Shaping a minibinder against MraZ

Our target is MraZ, a transcriptional regulator from Chloroflexota, and the sequence we use may cover just one domain. The site spans several helices and the neighboring strands and loops, mixing hydrophobic side chains with charged ones.

Here is the target: MWGIVGGNAAMLGGQYECRLDQKGRIAVPAKLRKEFDAGLVLTRGVDKCLVLYSPTEWQKVAEKHSYSPFSPSKERMLNRLMFANSYELGLDGQGRIQIPPPLREHAQITDAVVIIGQNTYAEVWSKEQWDNQKLLIDEQAWQLAEGIEKR

And here is the starting binder, a three-helix design of 69 residues: GMTEAEKLREFDELAEIVIARARELGDTDVASNRLVMGDAAGYLWPGDQDEQIRQADRFAEMLRADLAR

Predicted complex (target, then binder):
């Protein structure tokens, strides 16, 4: 269950609603800003969402795919694809980030947004897509109660 | 353009590269590797997000199976 952030732990959790403004910006929730003071990376998710990494967490991902110019062509292609979908951003003076248009298109973000803390990273969803995802999670919970597990 | 068979073959070749690298590095992080293959699926099936998700999930199962060996 993805509820309102509660508790005393300084970890990325909870669900936060905000809106995309007319300049394409969203406000990063104050509770999450500490992890992103030094910057962040926003990339496309596999699902219809975006993923928001701290610089430290992004470095872990990027190091797995550190290829030289002399690597085989398919390794270079994977590297290009990953970094072409990733944007280094900083918070402005009001804790906002501007979501690049290609990422807004991917996640279908036009207005209402939900930000979901995921321990070491966060996800950014349109409200509509997040509501659809909650329906799928509820269905999967029902299947687990019947002794059927998919993952 | 590419046929569907050609797209699947290309995806599987990229998947094997990612799995081989994960094995080399001792990397057990299925979610992070699925994300990389999601980018590959985005290239091969542009505009078809449902297919991209299906293929990325199929990759995740391939990696999980490899880790279980």
């Amino acid at each position: 269950m993805w509820g309102i952030v509660g508790g005393n732990a300084a970890m990325l959790g909870g669900q936060y609603e905000c809106r995309l403004d007319q300049k394409g910006r969203i406000a990063v929730p104050a509770k999450l800003r500490k992890e992103f003071d030094a910057g962040l990376v926003l990339t496309r998710g596999v699902d219809k969402c975006l993923v928001l990494y701290s610089p430290t967490e992004w470095q872990k991902v990027a190091e797995k795919h550190s290829y030289s110019p002399f690597s085989p062509s398919k390794e270079r292609m994977l590297n290009r694809l990953m970094f072409a979908n990733s944007y280094e951003l900083g918070l402005d003076g009001q804790g906002r980030i501007q979501i690049p248009p290609p990422l807004r298109e991917h996640a279908q973000i036009t207005d209402a947004v939900v930000i979901i803390g995921q321990n070491t990273y966060a996800e950014v969803w349109s409200k509509e897509q997040w509501d659809n995802q909650k329906l799928l999670i509820d269905e999967q919970a029902w299947q687990l109660a019947e002794g059927i597990e998919k993952r | 353009g590419m046929t569907e068979a050609e797209k699947l073959r290309e995806f599987d070749e990229l998947a094997e590269i990612v799995i081989a690298r994960a094995r080399e590095l001792g990397d057990t992080d299925v979610a992070s590797n699925r994300l990389v293959m999601g980018d590959a699926a985005g290239y091969l099936w542009p505009g078809d997000q449902d297919e991209q998700i299906r293929q990325a999930d199929r990759f995740a199962e391939m990696l999980r199976a490899d880790l279980a060996r």

Every structure and outcome you will meet is computed, with nothing measured in the laboratory. Each variant changes the binder and is compared with the best design so far, which we call the reference.

We begin with p.Glu10Leu, in helix 1, and predicted binding holds. The glutamate forms a salt bridge with target Lys74, whereas leucine simply rests against that lysine. Farther off, binder Gln49 loses its hydrogen bond to target Gln108, and binder Asp50 its salt bridge to target Lys48. Nonpolar contact may be an adequate substitute at position 10, but the reference stays.

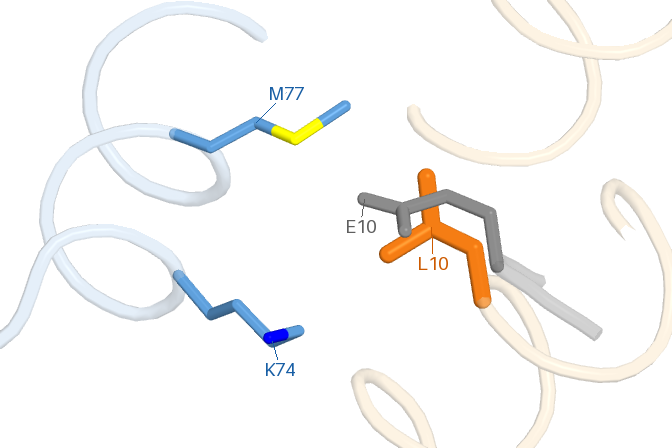
The change p.Glu10Leu beside target Lys74 and Met77, with the old side chain gray, the new one orange and target residues blue, as in all close-ups. In every panel, a dashed line is a polar contact in that particular model; only those that persist from model to model count as bonds in the text.

Next we model p.Ile17Tyr, which appears to impair binding. This helix 1 isoleucine lies against target Lys74, Glu75 and Leu78. Tyrosine keeps only Glu75, adding a hydrogen bond to it, while binder Val18 loses target Leu78. A polar bond seems poor compensation for that hydrophobic fit.

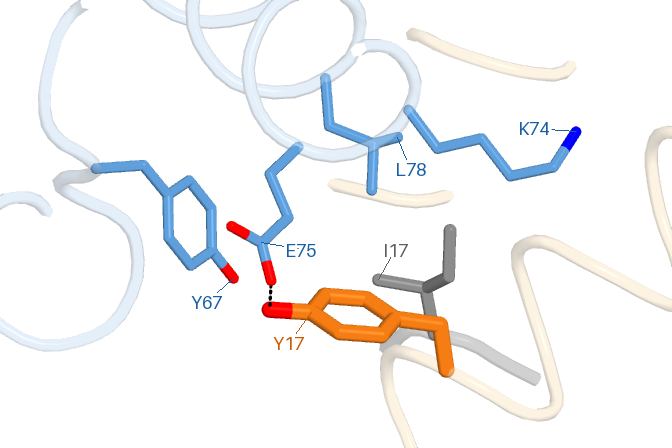
The change p.Ile17Tyr with target Tyr67, Lys74, Glu75 and Leu78.

The p.Glu61Trp variant is predicted to bind about as tightly as the reference. Neither side chain at this helix 3 position touches the target consistently. Binder Ile17 picks up target Tyr67, to no evident benefit.

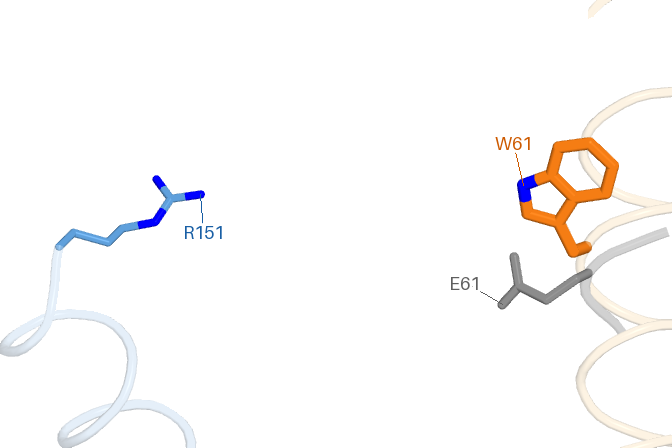
The change p.Glu61Trp with target Arg151.

With p.Glu61Ser applied, binding is presumably maintained. Serine makes no lasting contact either, so this position looks indifferent to size and charge. The starting design is still our reference.

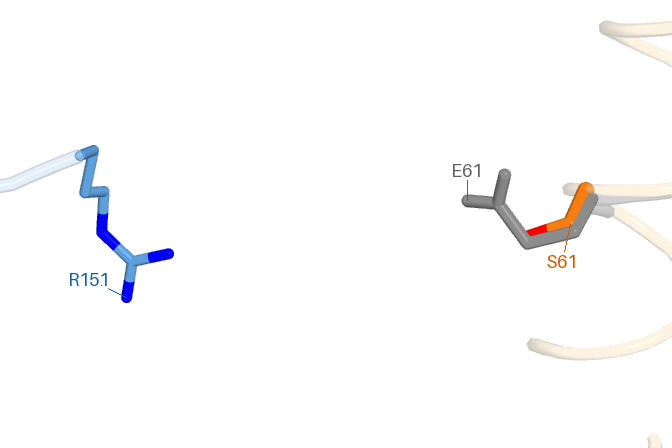
The change p.Glu61Ser with target Arg151.

Now take p.Leu14Trp and p.Leu25Gln together, both in helix 1: predicted binding holds. Tryptophan keeps the leucine's contacts with target Lys74, Met77 and Leu78, reaches Leu81, and hydrogen-bonds to the Lys74 backbone. However, binder Ile17 and Val18 lose target Leu78, and Gln25 only grazes target Lys64, where leucine sat firmly. Gains and losses may cancel, and neither change is kept.

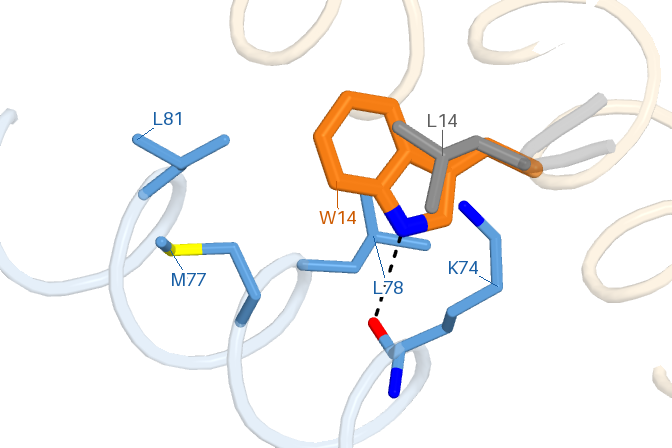
The change p.Leu14Trp with target Lys74, Met77, Leu78 and Leu81.

When we model p.Glu13Arg, it appears to weaken binding. Glu13, in helix 1, lies along target Lys74 and forms a salt bridge with it. Arginine holds no contact at all, and other losses include binder Val18's contact with target Leu78. Replacing the lysine's acidic partner with a like charge is the probable cause.

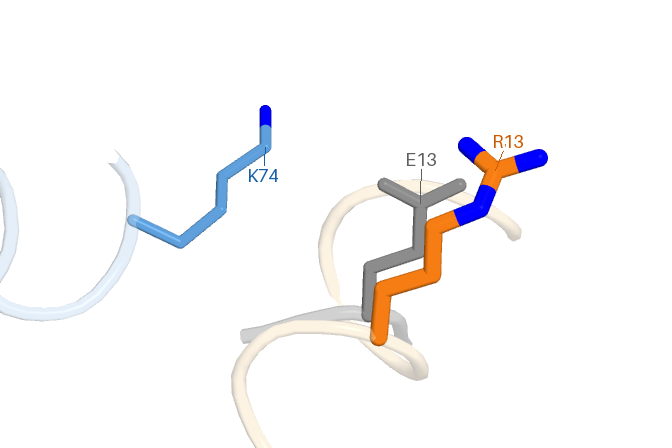
The change p.Glu13Arg with target Lys74.

The p.Asp39Trp variant is predicted to bind more tightly than the reference. In helix 2, the aspartate makes a salt bridge with target Arg44, hydrogen-bonds to Asn85, and touches Leu81 and Met82. Tryptophan gives up those polar bonds but lies against all of these residues, reaches target Thr43 and Trp58, and hydrogen-bonds to the Arg44 backbone. Binder Arg21 loses contact with target Tyr67. I infer that this partly hydrophobic pocket prefers a large ring to a small charge. This becomes our reference.

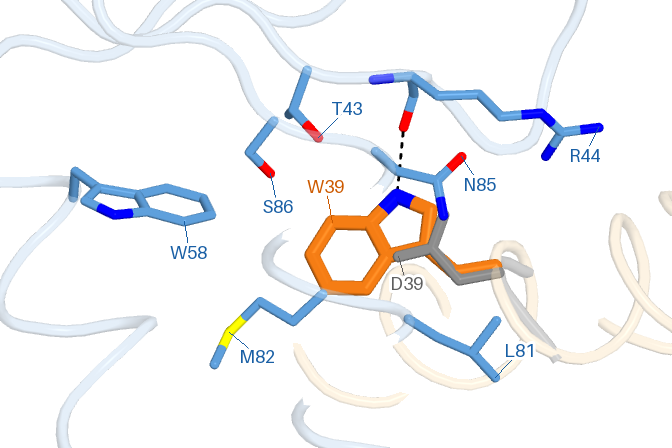
The change p.Asp39Trp with target Thr43, Arg44, Trp58, Leu81, Met82, Asn85 and Ser86.

With p.Glu10Asp applied, binding is presumably unchanged. The shorter acid still forms the salt bridge to target Lys74 and also nestles against it. Position 10 again looks tolerant, and we keep the reference.

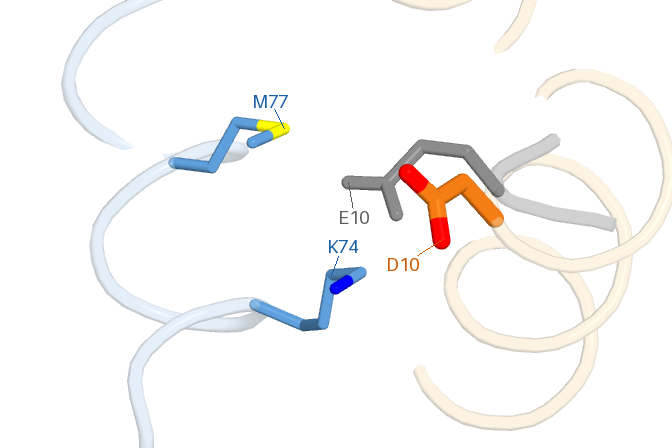
The change p.Glu10Asp with target Lys74 and Met77.

We turn to p.Arg34Asn, in helix 2, and predicted binding holds. Arginine covers target Val46 and pairs with target Asp47, while asparagine merely brushes Val46. That salt bridge seems dispensable, perhaps because water competes well for such charges. The change is not carried forward.

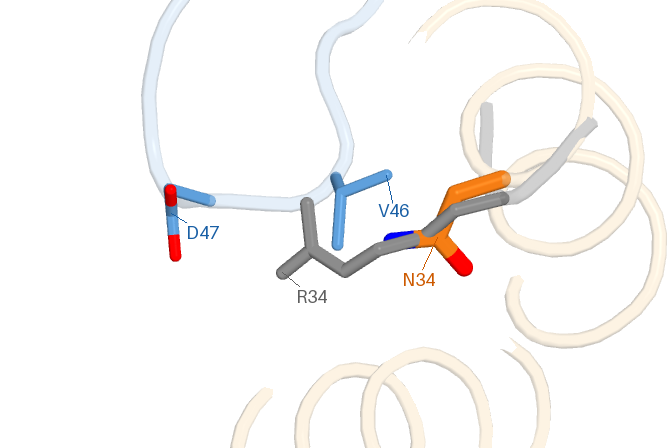
The change p.Arg34Asn with target Val46 and Asp47.

What we model next is p.Met62Arg, and it appears to enhance binding. Neither residue at this helix 3 position keeps any contact with the target, so the contacts do not explain the gain. Arg62 joins Trp39 in the reference.

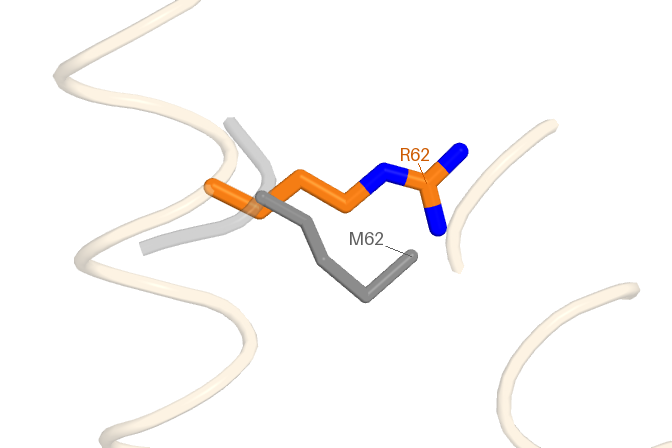
The change p.Met62Arg, with no target residue near enough to draw.

The variant combining p.Leu35Ile and p.Ile53Phe is predicted to bind far less tightly than the reference. In helix 2, Leu35 sits against target Gly45 and Tyr53, but isoleucine meets Val51 instead. In helix 3, Ile53 touches target Val46 and Asp47, and phenylalanine retains only Asp47. The salt bridges from binder Arg34 and Asp50 vanish too. Both changes preserve hydrophobicity, so shape probably matters here, although we cannot divide the blame.

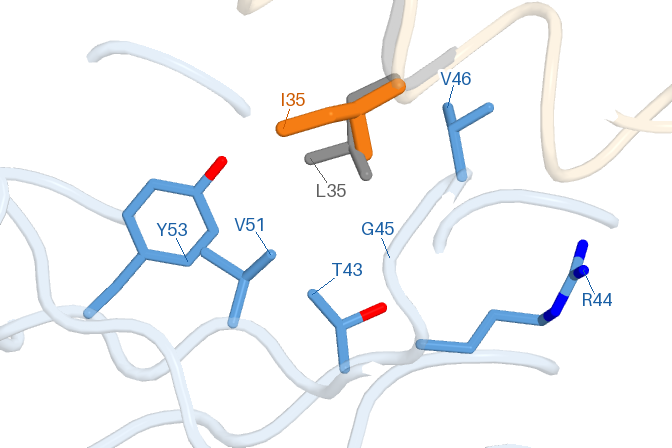
The change p.Leu35Ile with target Thr43, Arg44, Gly45, Val46, Val51 and Tyr53.

With p.Ala40Arg applied, binding is presumably reduced. This helix 2 alanine only skims target Leu81. Arginine reaches both Met77 and Leu81, but brings its positive charge close to target Lys74. Helix 1 suffers: binder Glu10, Leu14 and Ile17 lose contact with target Lys74, Met77 and Glu75, respectively. Crowding may be at work, along with repulsion.

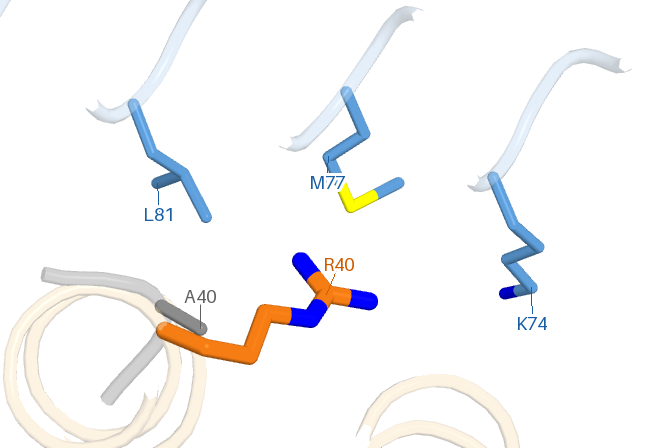
The change p.Ala40Arg with target Lys74, Met77 and Leu81.

Consider p.Asp50Ser, in helix 3: predicted binding worsens. Serine cannot replace the salt bridge to target Lys48 and makes no stable contact. Hydrogen bonds from binder Trp39 to target Thr43 and from binder Gln49 to target Gln108 also go. The acid probably helps seat this region, though its bridge lapsed in our first variant without evident cost.

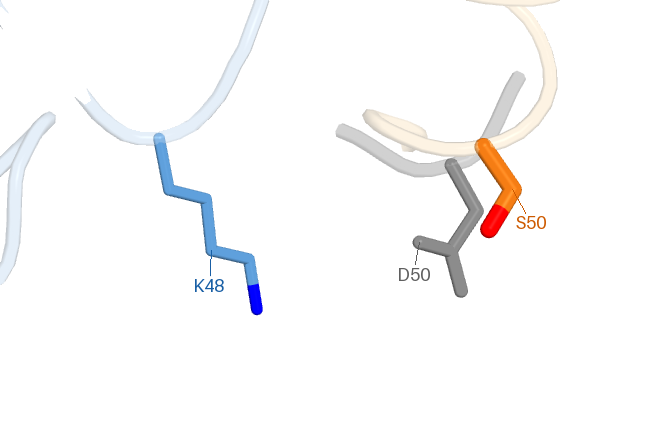
The change p.Asp50Ser with target Lys48.

Here we model p.Ala40Glu, and it appears to impair binding severely. Glutamate presses on target Leu81 more fully than alanine does, yet helix 1 again gives ground, with binder Glu10, Leu14 and Ile17 losing contact with target Lys74, Met77 and Leu78, respectively. Since both charges fare poorly, repulsion from Lys74 cannot be the whole story. More likely, a long, charged side chain fits badly beside this hydrophobic patch.

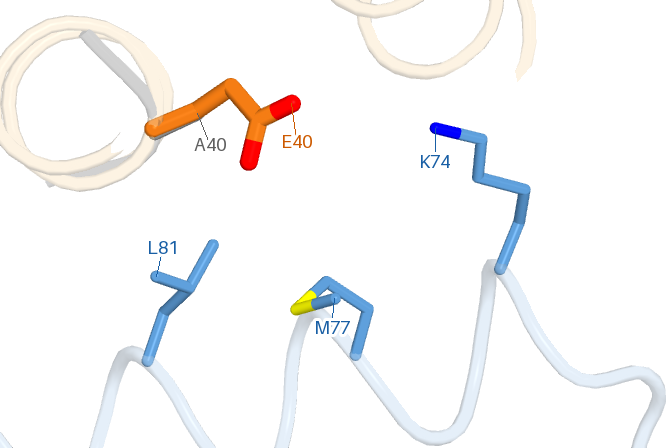
The change p.Ala40Glu with target Lys74, Met77 and Leu81.

The p.Tyr43Gly variant is predicted to bind less tightly than the reference. The tyrosine, in helix 2, leans on target Leu81, and glycine leaves nothing in its place. Binder Trp39 loses its hydrogen bond to target Thr43, and binder Gln49 those to target His106 and Gln108. Small gains elsewhere do not make up the difference. The missing ring and a more flexible backbone could both contribute.

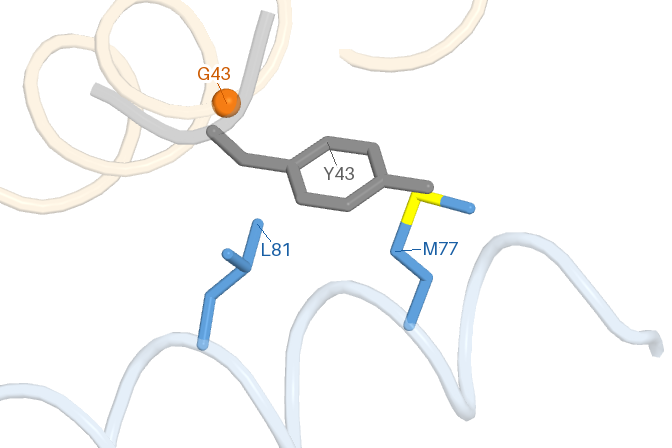
The change p.Tyr43Gly with target Met77 and Leu81.

With p.Glu10Leu and p.Leu25Arg applied together, binding is presumably enhanced. Leu10 surrenders the salt bridge but stays against target Lys74 and reaches Met77. Arg25 trades leucine's side-chain contact with target Lys64 for a hydrogen bond to its backbone. Binder Glu13 and Arg21 also settle against target Lys74 and His65, respectively. Because p.Glu10Leu was neutral on an earlier reference, it is tempting to credit the arginine, but we never see that change alone. Both are kept.

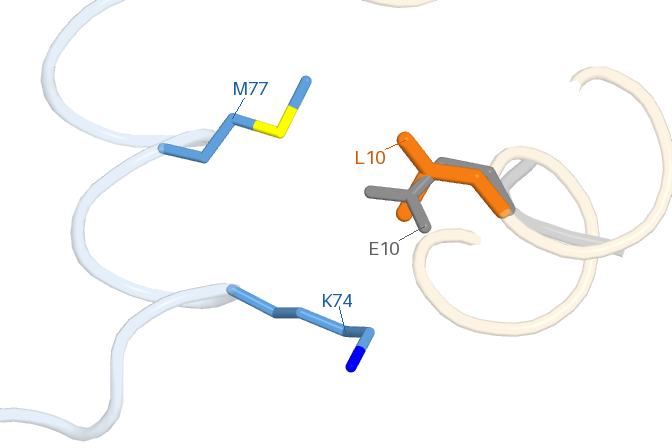
The change p.Glu10Leu with target Lys74 and Met77.

That gives us our best design, carrying p.Glu10Leu, p.Leu25Arg, p.Asp39Trp and p.Met62Arg. Its interface is modeled with confidence, and it is predicted to bind far better than the starting binder.

Here is its sequence: GMTEAEKLRLFDELAEIVIARARERGDTDVASNRLVMGWAAGYLWPGDQDEQIRQADRFAERLRADLAR

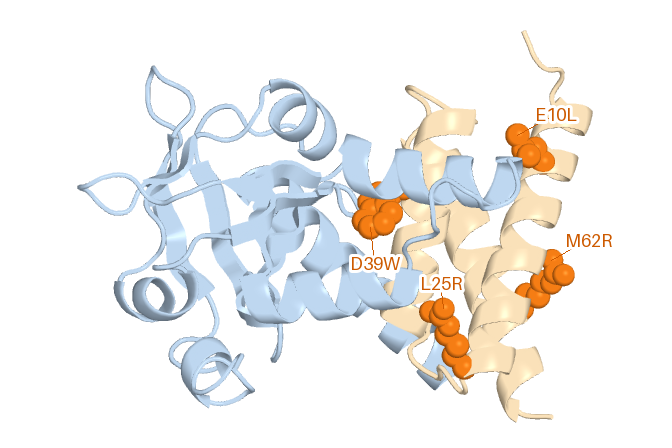
The whole final complex, with the target pale blue, the binder pale orange and side chains that differ from the start as orange spheres.

So what does this target want? The predictions favor a large aromatic at binder position 39, filling the pocket by target Trp58, Leu81 and Met82. They favor hydrophobic cover for target Met77, Leu78 and Leu81, supplied by binder Leu14, Ile17 and Tyr43, with a small alanine at position 40. Around target Gly45 and Val46, they favor keeping the shapes of binder Leu35 and Ile53, judged as a pair.

Among the charges, they favor acids at binder positions 13 and 50, facing target Lys74 and Lys48. Arg25, bonded to the backbone of target Lys64, is favored in company with Leu10, and Arg62 is favored for reasons we cannot see. Binder positions 10, 34 and 61 tolerate the single changes tried. What the predictions advise against is a positive charge at 13, tyrosine at 17, a long charged residue at 40, stripping the side chain from 43 or the charge from 50, and reshaping 35 and 53 together.